Nanobody substitutions at the surface of a methyltransferase domain-containing protein

The site on this methyltransferase domain-containing protein posed a mixed chemical problem: a binder had to cover aromatic and aliphatic side chains while also satisfying the exposed backbone and small polar groups of neighbouring strands and loops. All structures and effects on binding reported here were computational predictions, not experimental measurements.

Target sequence: MVKEHLAQNIIELYQIYAQEWIELRGKGLSEKVWLDRFLSLLPSSANILDLGCGSGQPIAAYFIAQGYQITGVDASEYMIEMARQSFPEHIWVQQDFREYFTEQKFQGVLAWDSFFHLTPDDQRKMFKRFAEYAQSGTALMFSSGPEQGEAIGSLFGEPLYHASLSVEEYQTLLQDNGFKLIKMIAEDVECTGHTIWLAQYL

Starting nanobody sequence: EVQLQESGGGLVQAGGSLRLSCAASGSGFKIIDAGWYRQAPGKQREVVAVIIRYGGPLYVDSVKGRFTISRDNAKNTVYLQMNSLKPEDTAVYYCNVHVDEDTGKAEWGKGTLVTVSS

Predicted complex (target, then binder):
């Protein structure tokens, strides 16, 4: 099995199946409890970076409705065009977020259901990048797998790469890059079984 | 190699219920990821519901609250419970199942027809 090849194809897979993913994701907000925890760490009208933002629905839409300012990054042209049409007063960047370099600081950084498609090495590199987006008090939230490993799932009849680092490695990466862990729940039954990490830059 | 067989389709009145089954035959596996897809006449195949790792079940908005995807690994079977059926749910329903982490390849069933009369 060539797992690195499948990881490299993730962007193309989500571009090909962008409309199907939008329909599957819908507008329901099962993650609302966690989004509210994330928002509780931010000042009002904060700037939020959404890595792997898709069309902006439903998560960025929720943040926008709560009065926050969004910069969304997604490699899919289709997704970004939809986000720009829906929310033209916010910033939408078509780019692989592994390569999104900016001197701008954000008060919130989110990588929901996008981060675990990166290889282990790319995940490790992202923690330095999360710190580069951060200033004192910045909240970081991402979802992962519950335990270390690479796995090939299936969606839309296509192979879907996933990877996770161990709980211990994520904790070390957070600490080494200036983040204090606020809350982590593995396989949260109240959030559809997601493993969620919420941290804050100090 | 895994072979899939869907069953449970048929004709039902609007407001009724059906339970689709997708039985996986073969040896030495458990179902990891699964999905139900449908194709109405003259339309492209669309996703209906999935079980994927790291994110629980997901449903398209048109079926959310009415349909439930589940799996029973003791029986190597994936189910779609369909309640409050509407005529627009009429389609051939296909399962797609992934059982082997090494290949990343999923198998498609042959389909089962669901017809919902008004």
């Amino acid at each position: 099995m060539v797992k690195e090849h499948l990881a490299q194809n993730i962007i193309e897979l989500y571009q090909i199946y962008a409309q199907e993913w939008i329909e599957l994701r819908g507008k329901g907000l099962s993650e609302k409890v966690w989004l509210d925890r994330f928002l509780s760490l931010l000042p009002s009208s904060a700037n939020i970076l959404d890595l792997g933002c898709g069309s902006g629905q439903p998560i960025a839409a929720y943040f926008i409705a709560q009065g926050y300012q969004i910069t969304g990054v997604d490699a899919s042209e289709y997704m970004i065009e939809m986000a720009r049409q829906s929310f033209p007063e916010h910033i939408w960047v078509q780019q692989d977020f592994r390569e999104y370099f900016t001197e701008q600081k954000f008060q919130g950084v989110l990588a929901w259901d996008s981060f675990f498609h990166l290889t282990p090495d790319d995940q490790r590199k992202m923690f330095k990048r999360f710190a580069e987006y951060a200033q004192s008090g910045t909240a970081l939230m991402f979802s992962s797998g519950p335990e270390q490993g690479e796995a090939i799932g299936s969606l839309f009849g296509e192979p879907l790469y996933h990877a996770s680092l161990s709980v211990e490695e994520y904790q070390t990466l957070l600490q080494d890059n200036g983040f204090k862990l606020i809350k982590m729940i593995a396989e949260d039954v109240e959030c559809t079984g997601h493993t969620i990490w919420l941290a804050q830059y100090l | 190699e895994v072979q899939l067989q869907e069953s449970g389709g048929g004709l039902v009145q609007a407001g009724g219920s059906l339970r689709l089954s997708c039985a996986a035959s073969g040896s030495g596996f458990k179902i990891i990821d699964a999905g139900w897809y449908r194709q109405a006449p003259g339309k492209q195949r669309e996703v209906v519901a999935v079980i994927i790792r790291y994110g629980g079940p997901l449903y398209v908005d048109s079926v959310k609250g009415r349909f439930t995807i589940s799996r029973d690994n003791a029986k190597n079977t994936v189910y779609l419970q369909m309640n409050s059926l509407k005529p627009e749910d009429t389609a051939v329903y296909y399962c797609n199942v992934h059982v082997d982490e090494d290949t990343g390849k999923a198998e498609w069933g042959k389909g089962t027809l669901v017809t919902v009369s008004s």

Numbering ran sequentially along each chain, not by an antibody scheme. At the start, the nanobody's CDR2 and framework covered target Trp21, Leu24, Phe116, Leu155 and Phe156, while CDR1 and CDR3 met the target strand around Ser154. All substitutions were in the nanobody, and each design was built from and compared with the best design so far.

1. Ile52Asn + Ala106Ser ranked far lower and was discarded. Ile52 in CDR2 had grazed target Ser154 and Leu155, and Ala106 in CDR3 had grazed Ser154. The new complex could not be modelled reliably, so a penalty for placing a polar amide beside Leu155 remained conjecture.

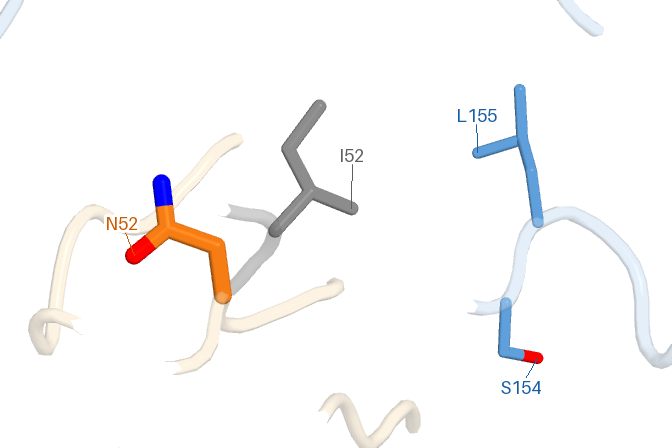
Ile52Asn is shown beside target Ser154 and Leu155, with the old side chain gray, the new one orange and target residues blue. Throughout, dashed lines are the polar contacts of just the one model drawn; the discussion ignores those that don't recur across predictions.

2. Arg53Leu + His98Ala improved the modelled interface and was carried forward. In CDR2, Leu53 kept contact with target His162 but not Ala151. In CDR3, Ala98 still lay against target Gly153 and Ser154, without histidine's hydrogen bond to the Ile152 backbone. Binder Ile52 and Tyr54 gained contacts, suggesting that smaller side chains allowed closer seating.

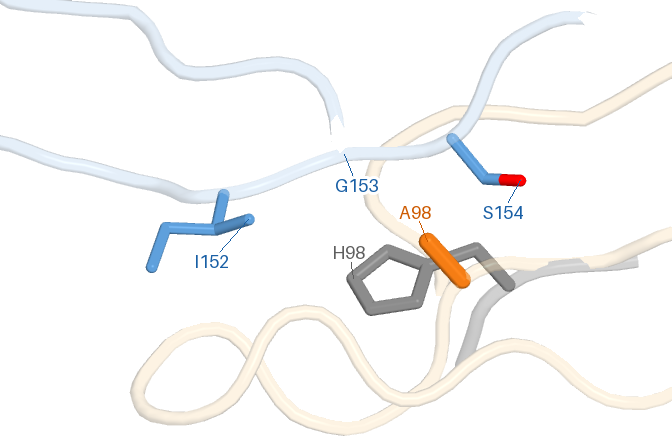
His98Ala is shown with target Ile152, Gly153 and Ser154.

3. Asp100Tyr + Asp102Glu, both in CDR3, left the ranking essentially unchanged and was not kept. Asp100 had only brushed target Ile152, while Asp102 had formed a salt bridge with target Lys3. Neither replacement made lasting contact, suggesting that this charge pair contributed little.

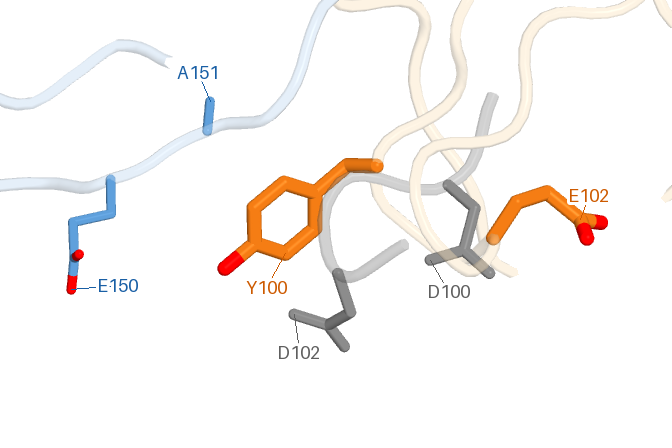
Asp102Glu and Asp100Tyr are shown near target Glu150 and Ala151, with the old binder laid onto the new pose.

4. Val50Phe + Tyr54His was predicted to destabilize the complex greatly and was dropped. In CDR2, Phe50 added target Ser154 to valine's contacts with Leu24 and Leu155. His54 retained target Phe116, Ser144 and Gly145 but lost Pro146 and His162 through Ser164. Binder Ile52 shifted from target Leu155 to Leu160, so crowding by the phenyl ring was one possible cause.

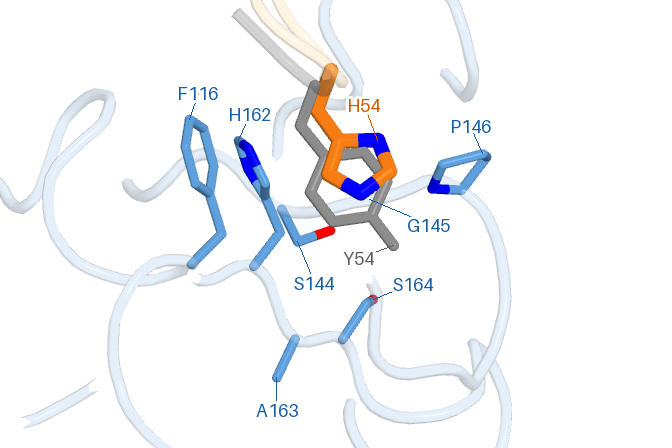
Tyr54His is shown among target Phe116, Ser144 to Pro146 and His162 to Ser164.

5. Tyr54Phe + Tyr59Asn was predicted to be harmless but offered no gain and was not adopted. Phe54 preserved tyrosine's contacts except target Ala163, implying that the hydroxyl was dispensable. CDR2 position 59 remained marginal to target Glu23 and Leu24.

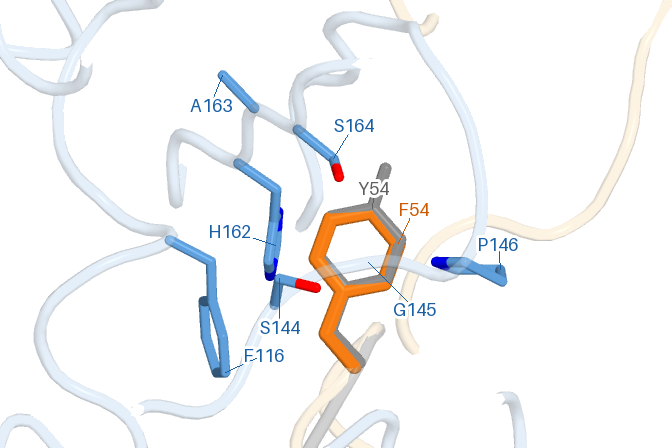
Tyr54Phe is shown among target Phe116, Ser144 to Pro146 and His162 to Ser164.

6. With Leu58Ile + Thr103Ser, the modelled interface deteriorated, and the pair was discarded. Ile58 in CDR2 met target Trp21 and Leu24 as leucine had, while Ser103 in CDR3 lost faint contacts with target Leu6 and Ile152. Binder Glu101 also lost its backbone hydrogen bond to Ile152. These small differences did not clearly explain the decline.

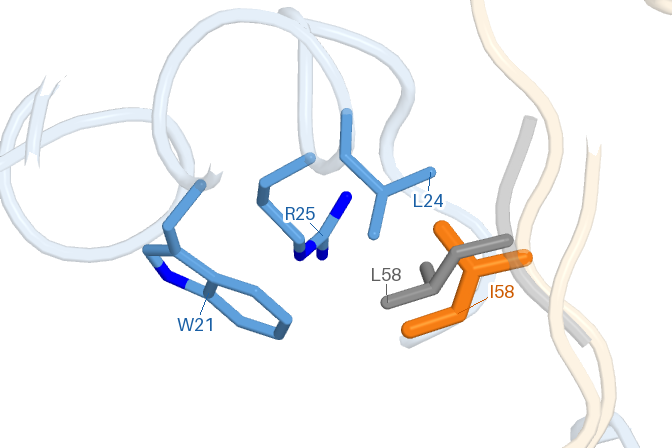
Leu58Ile is shown with target Trp21, Leu24 and Arg25.

7. Gly55Ser + Ala106Ser was predicted to stabilize the complex and became the best design so far. In CDR2, Ser55 exchanged glycine's backbone hydrogen bond to target His194 for a bond to Asp113. Ser106 bonded to target Ser154 and the Gly157 backbone, which alanine's methyl group could not do. Small hydroxyl groups apparently suited these polar partners, which also made Ile52Asn the likelier liability in design 1.

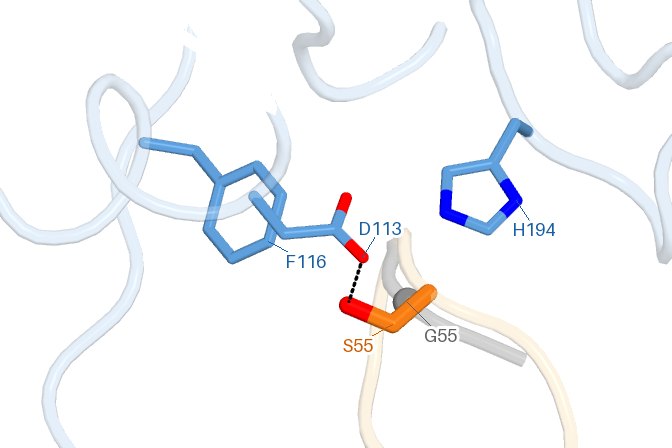
Gly55Ser is shown with target Asp113, Phe116 and His194.

8. Asp33Glu + Leu53Gly was expected to hurt binding severely and was not retained. Glu33 in CDR1 kept the hydrogen bond to the target Ser154 backbone but fitted less closely against that residue, and Gly53 nearly lost target His162. Binder Ile32, Val60 and Glu101 also lost contacts, consistent with wider loosening.

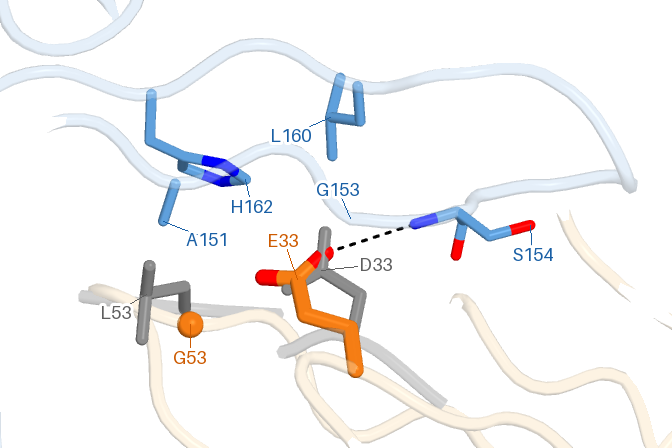
Asp33Glu and Leu53Gly are shown with target Ala151, Gly153, Ser154, Leu160 and His162.

9. Leu53Ile + Leu58Tyr ranked about level and was set aside. Ile53 maintained contact with target His162. Tyr58 kept target Trp21 and Leu24, reached Arg25 and hydrogen-bonded to Asp113, while binder Ser55 lost its own bond to Asp113. One donor may simply have replaced another.

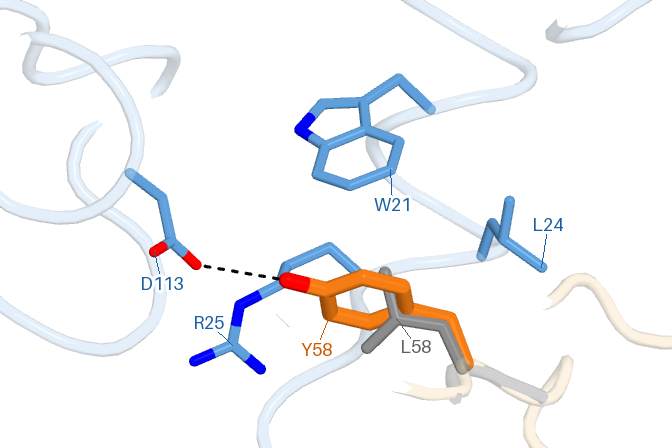
Leu58Tyr is shown with target Trp21, Leu24, Arg25 and Asp113.

10. Ile32Gly + Asn96Ser was predicted to be harmful and was dropped. Gly32 in CDR1 gave up isoleucine's contact with target Gly153, and the shorter Ser96 in CDR3 lost asparagine's hydrogen bond to target Ser154. Backbone-directed bonds from binder Asp33 and Glu101 also disappeared, suggesting poorer support along this strand.

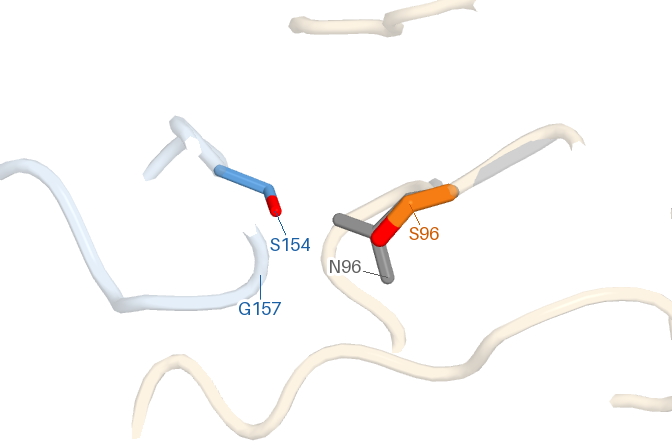
Asn96Ser is shown with target Ser154 and Gly157.

11. Ser55Tyr + Asn96Leu made no appreciable difference to the ranking and was not kept. Beyond serine's partner Asp113, Tyr55 reached target Trp21, Phe116 and His117 and hydrogen-bonded to Tyr14, His117 and His194. Leu96 traded the Ser154 hydrogen bond for contact with target Gly157, which binder Trp108 lost. Gains and losses may have cancelled.

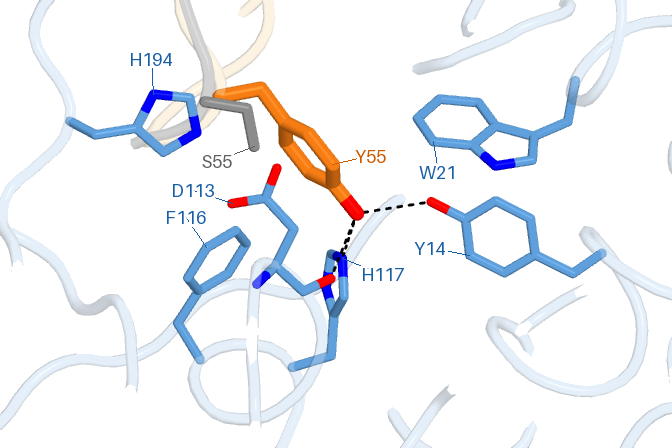
Ser55Tyr is shown among target Tyr14, Trp21, Asp113, Phe116, His117 and His194.

12. Ile32Val + Glu101Asp ranked higher and was carried forward. Val32 lay along target Ala151, Ile152 and Gly153, where isoleucine had met only Gly153. Asp101 in CDR3 made no persistent contact, forfeiting the backbone bond to Ile152, and binder Ser55 lost its bond to target Asp113. Valine's fit plausibly outweighed these losses, although its effect was not isolated.

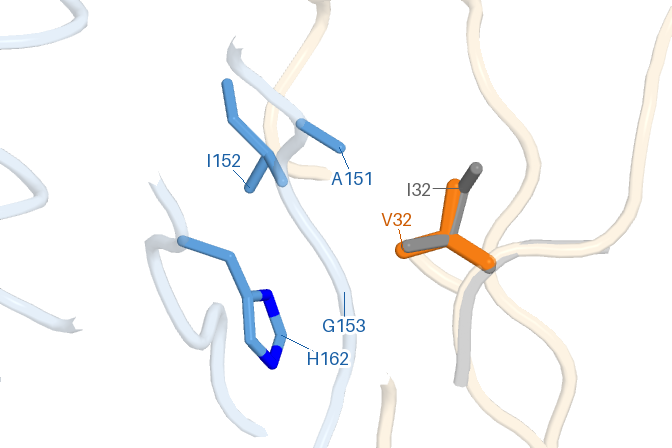
Ile32Val is shown with target Ala151, Ile152, Gly153 and His162.

13. Tyr54Arg + Leu58Arg was predicted to destabilize the complex and was discarded. Arg54 kept most of tyrosine's partners and hydrogen-bonded to target Ser164 but lost Pro146. Arg58 stayed on target Trp21 and Leu24 and formed a salt bridge with Asp113, yet approached the positive Arg25. Repulsion and the cost of burying charge may have exceeded the gains.

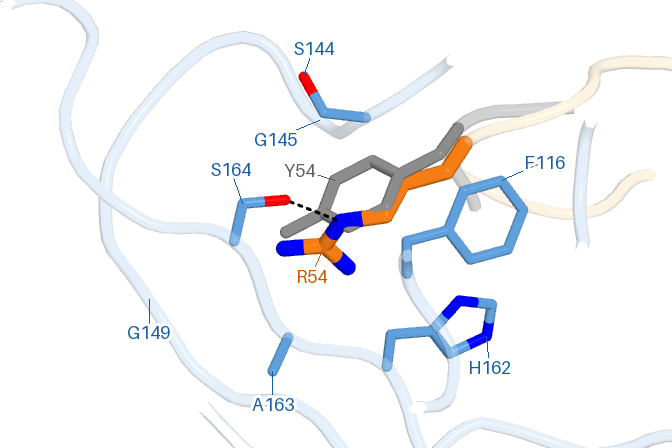
Tyr54Arg is shown among target Phe116, Ser144, Gly145, Gly149 and His162 to Ser164.

14. Asp33Arg + Tyr54Leu ranked far lower and was abandoned. Asp33 had bonded to the target Ser154 backbone, and Tyr54 had lain among target Phe116, Pro146 and His162. No dependable model of the new complex emerged, although a long cation seemed a poor substitute for a short hydrogen-bond acceptor.

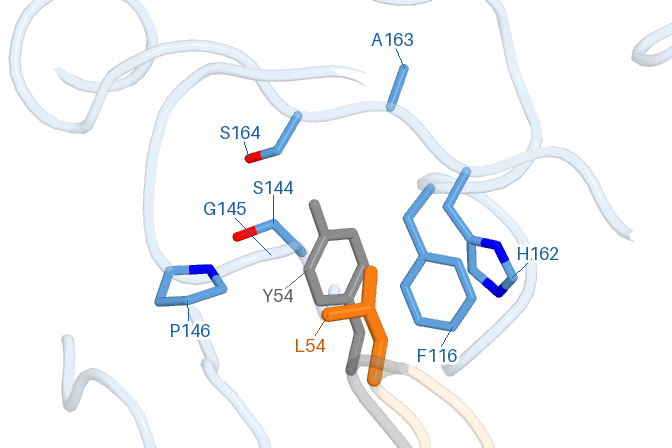
Tyr54Leu is shown with target Phe116, Ser144 to Pro146 and His162 to Ser164.

15. Tyr54Pro + Asn96Gln caused the modelled interface to deteriorate sharply and was not retained. Pro54 lost target Pro146 and Ser164, whereas Gln96 preserved the hydrogen bond to target Ser154. Contacts of binder residues 52, 53 and 55 shifted, suggesting that proline's constrained backbone had reshaped CDR2.

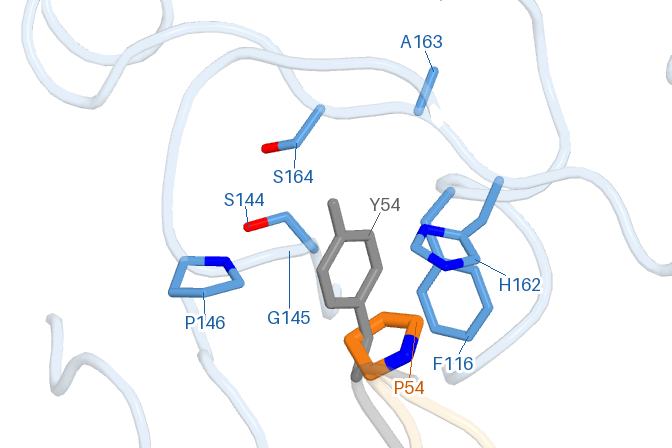
Tyr54Pro is shown with target Phe116, Ser144 to Pro146 and His162 to Ser164.

16. Asp33Ser + Ser55Val was predicted to be neutral and was set aside. Ser33 kept the bond to the target Ser154 backbone, suggesting that a negative charge was unnecessary. Val55 contacted target Phe116 and His194 more firmly than serine and made backbone bonds to Thr192 and His194, but binder Val32 lost target Ala151 and Gly153.

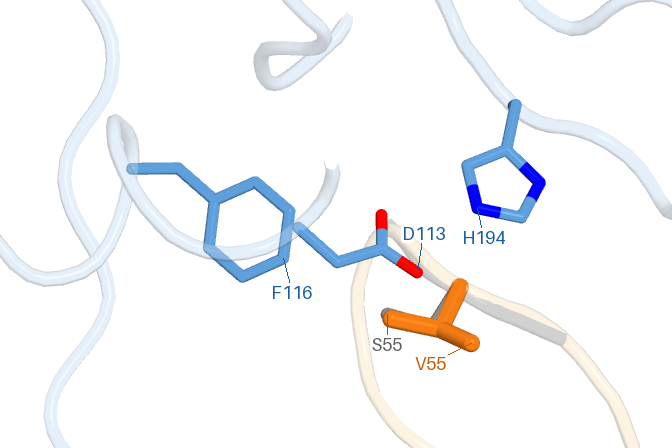
Ser55Val is shown with target Asp113, Phe116 and His194.

17. Tyr54Gly + Ser55Ala was expected neither to help nor to hurt and was not adopted. Gly54 surrendered the ring's extensive contacts, Ala55 stayed as peripheral as serine, and binder Leu53 gained target Pro146. The contacts did not explain this tolerance, which argued against blaming earlier declines on loss of the ring alone.

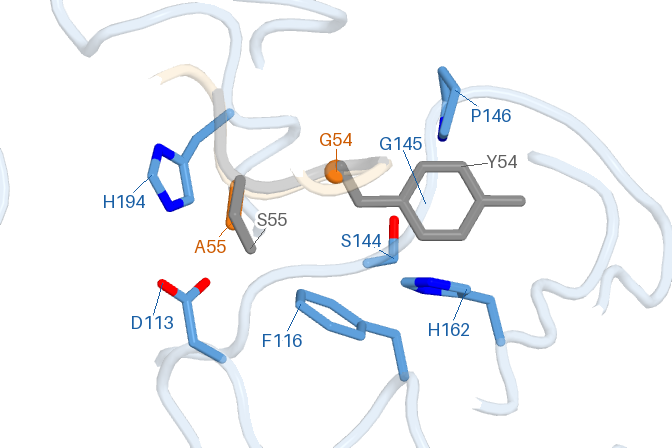
Tyr54Gly and Ser55Ala are shown with target Asp113, Phe116, Ser144 to Pro146, His162 and His194.

18. Leu58Phe + Ala98Thr was predicted to be very harmful and was discarded. Phe58 added target Arg25 to leucine's contacts. Thr98 hydrogen-bonded to target Ser154, while binder Ser106 lost its bond there and Val60 lost target Leu24. Since tyrosine had been tolerated at 58, crowding by the branched threonine was plausible, though unproven.

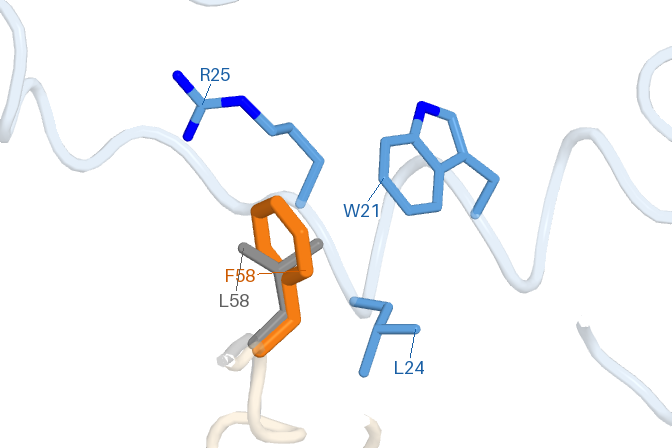
Leu58Phe is shown with target Trp21, Leu24 and Arg25.

Design 12 was the best overall. It combined Ile32Val + Arg53Leu + Gly55Ser + His98Ala + Glu101Asp + Ala106Ser, ranked far higher than the start and had a confidently predicted interface.

Final sequence: EVQLQESGGGLVQAGGSLRLSCAASGSGFKIVDAGWYRQAPGKQREVVAVIILYSGPLYVDSVKGRFTISRDNAKNTVYLQMNSLKPEDTAVYYCNVAVDDDTGKSEWGKGTLVTVSS

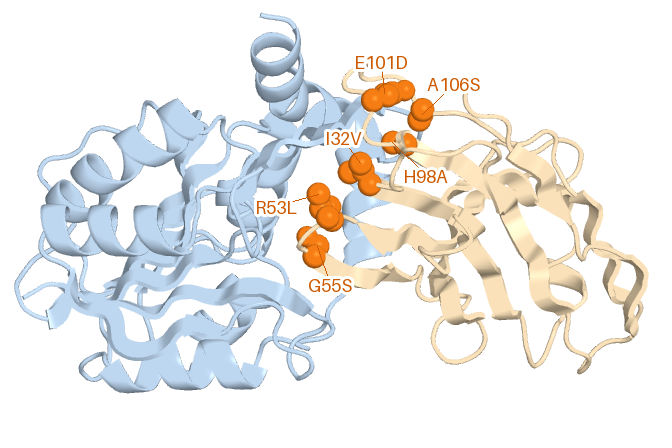
The final complex is shown with the target pale blue, the binder pale orange and side chains that differ from the start as orange spheres.

The predictions favored compact side chains along the target strand from Ala151 to Ser154: valine at binder position 32, alanine at 98, a short hydrogen-bond acceptor at 33, and asparagine and serine at 96 and 106 to bond with Ser154. They also favored nonpolar cover of target Trp21, Leu24, Leu155 and Phe156, supplied by binder Tyr37, Val47, Val50, Ile52, Leu58 and Val60, although the framework residues were never varied. Leucine or isoleucine at binder position 53 suited target His162. Tyrosine or phenylalanine at 54 fitted among target Phe116, Pro146 and His162 without being indispensable, and position 55 accepted varied sizes.

Because substitutions came in pairs, the warnings were tentative. The predictions disfavored designs with long side chains at binder position 33, phenylalanine at 50, asparagine at 52, glycine at 32 or 53, histidine, leucine, proline or arginine at 54, threonine at 98, or a positive charge at 58 beside target Arg25.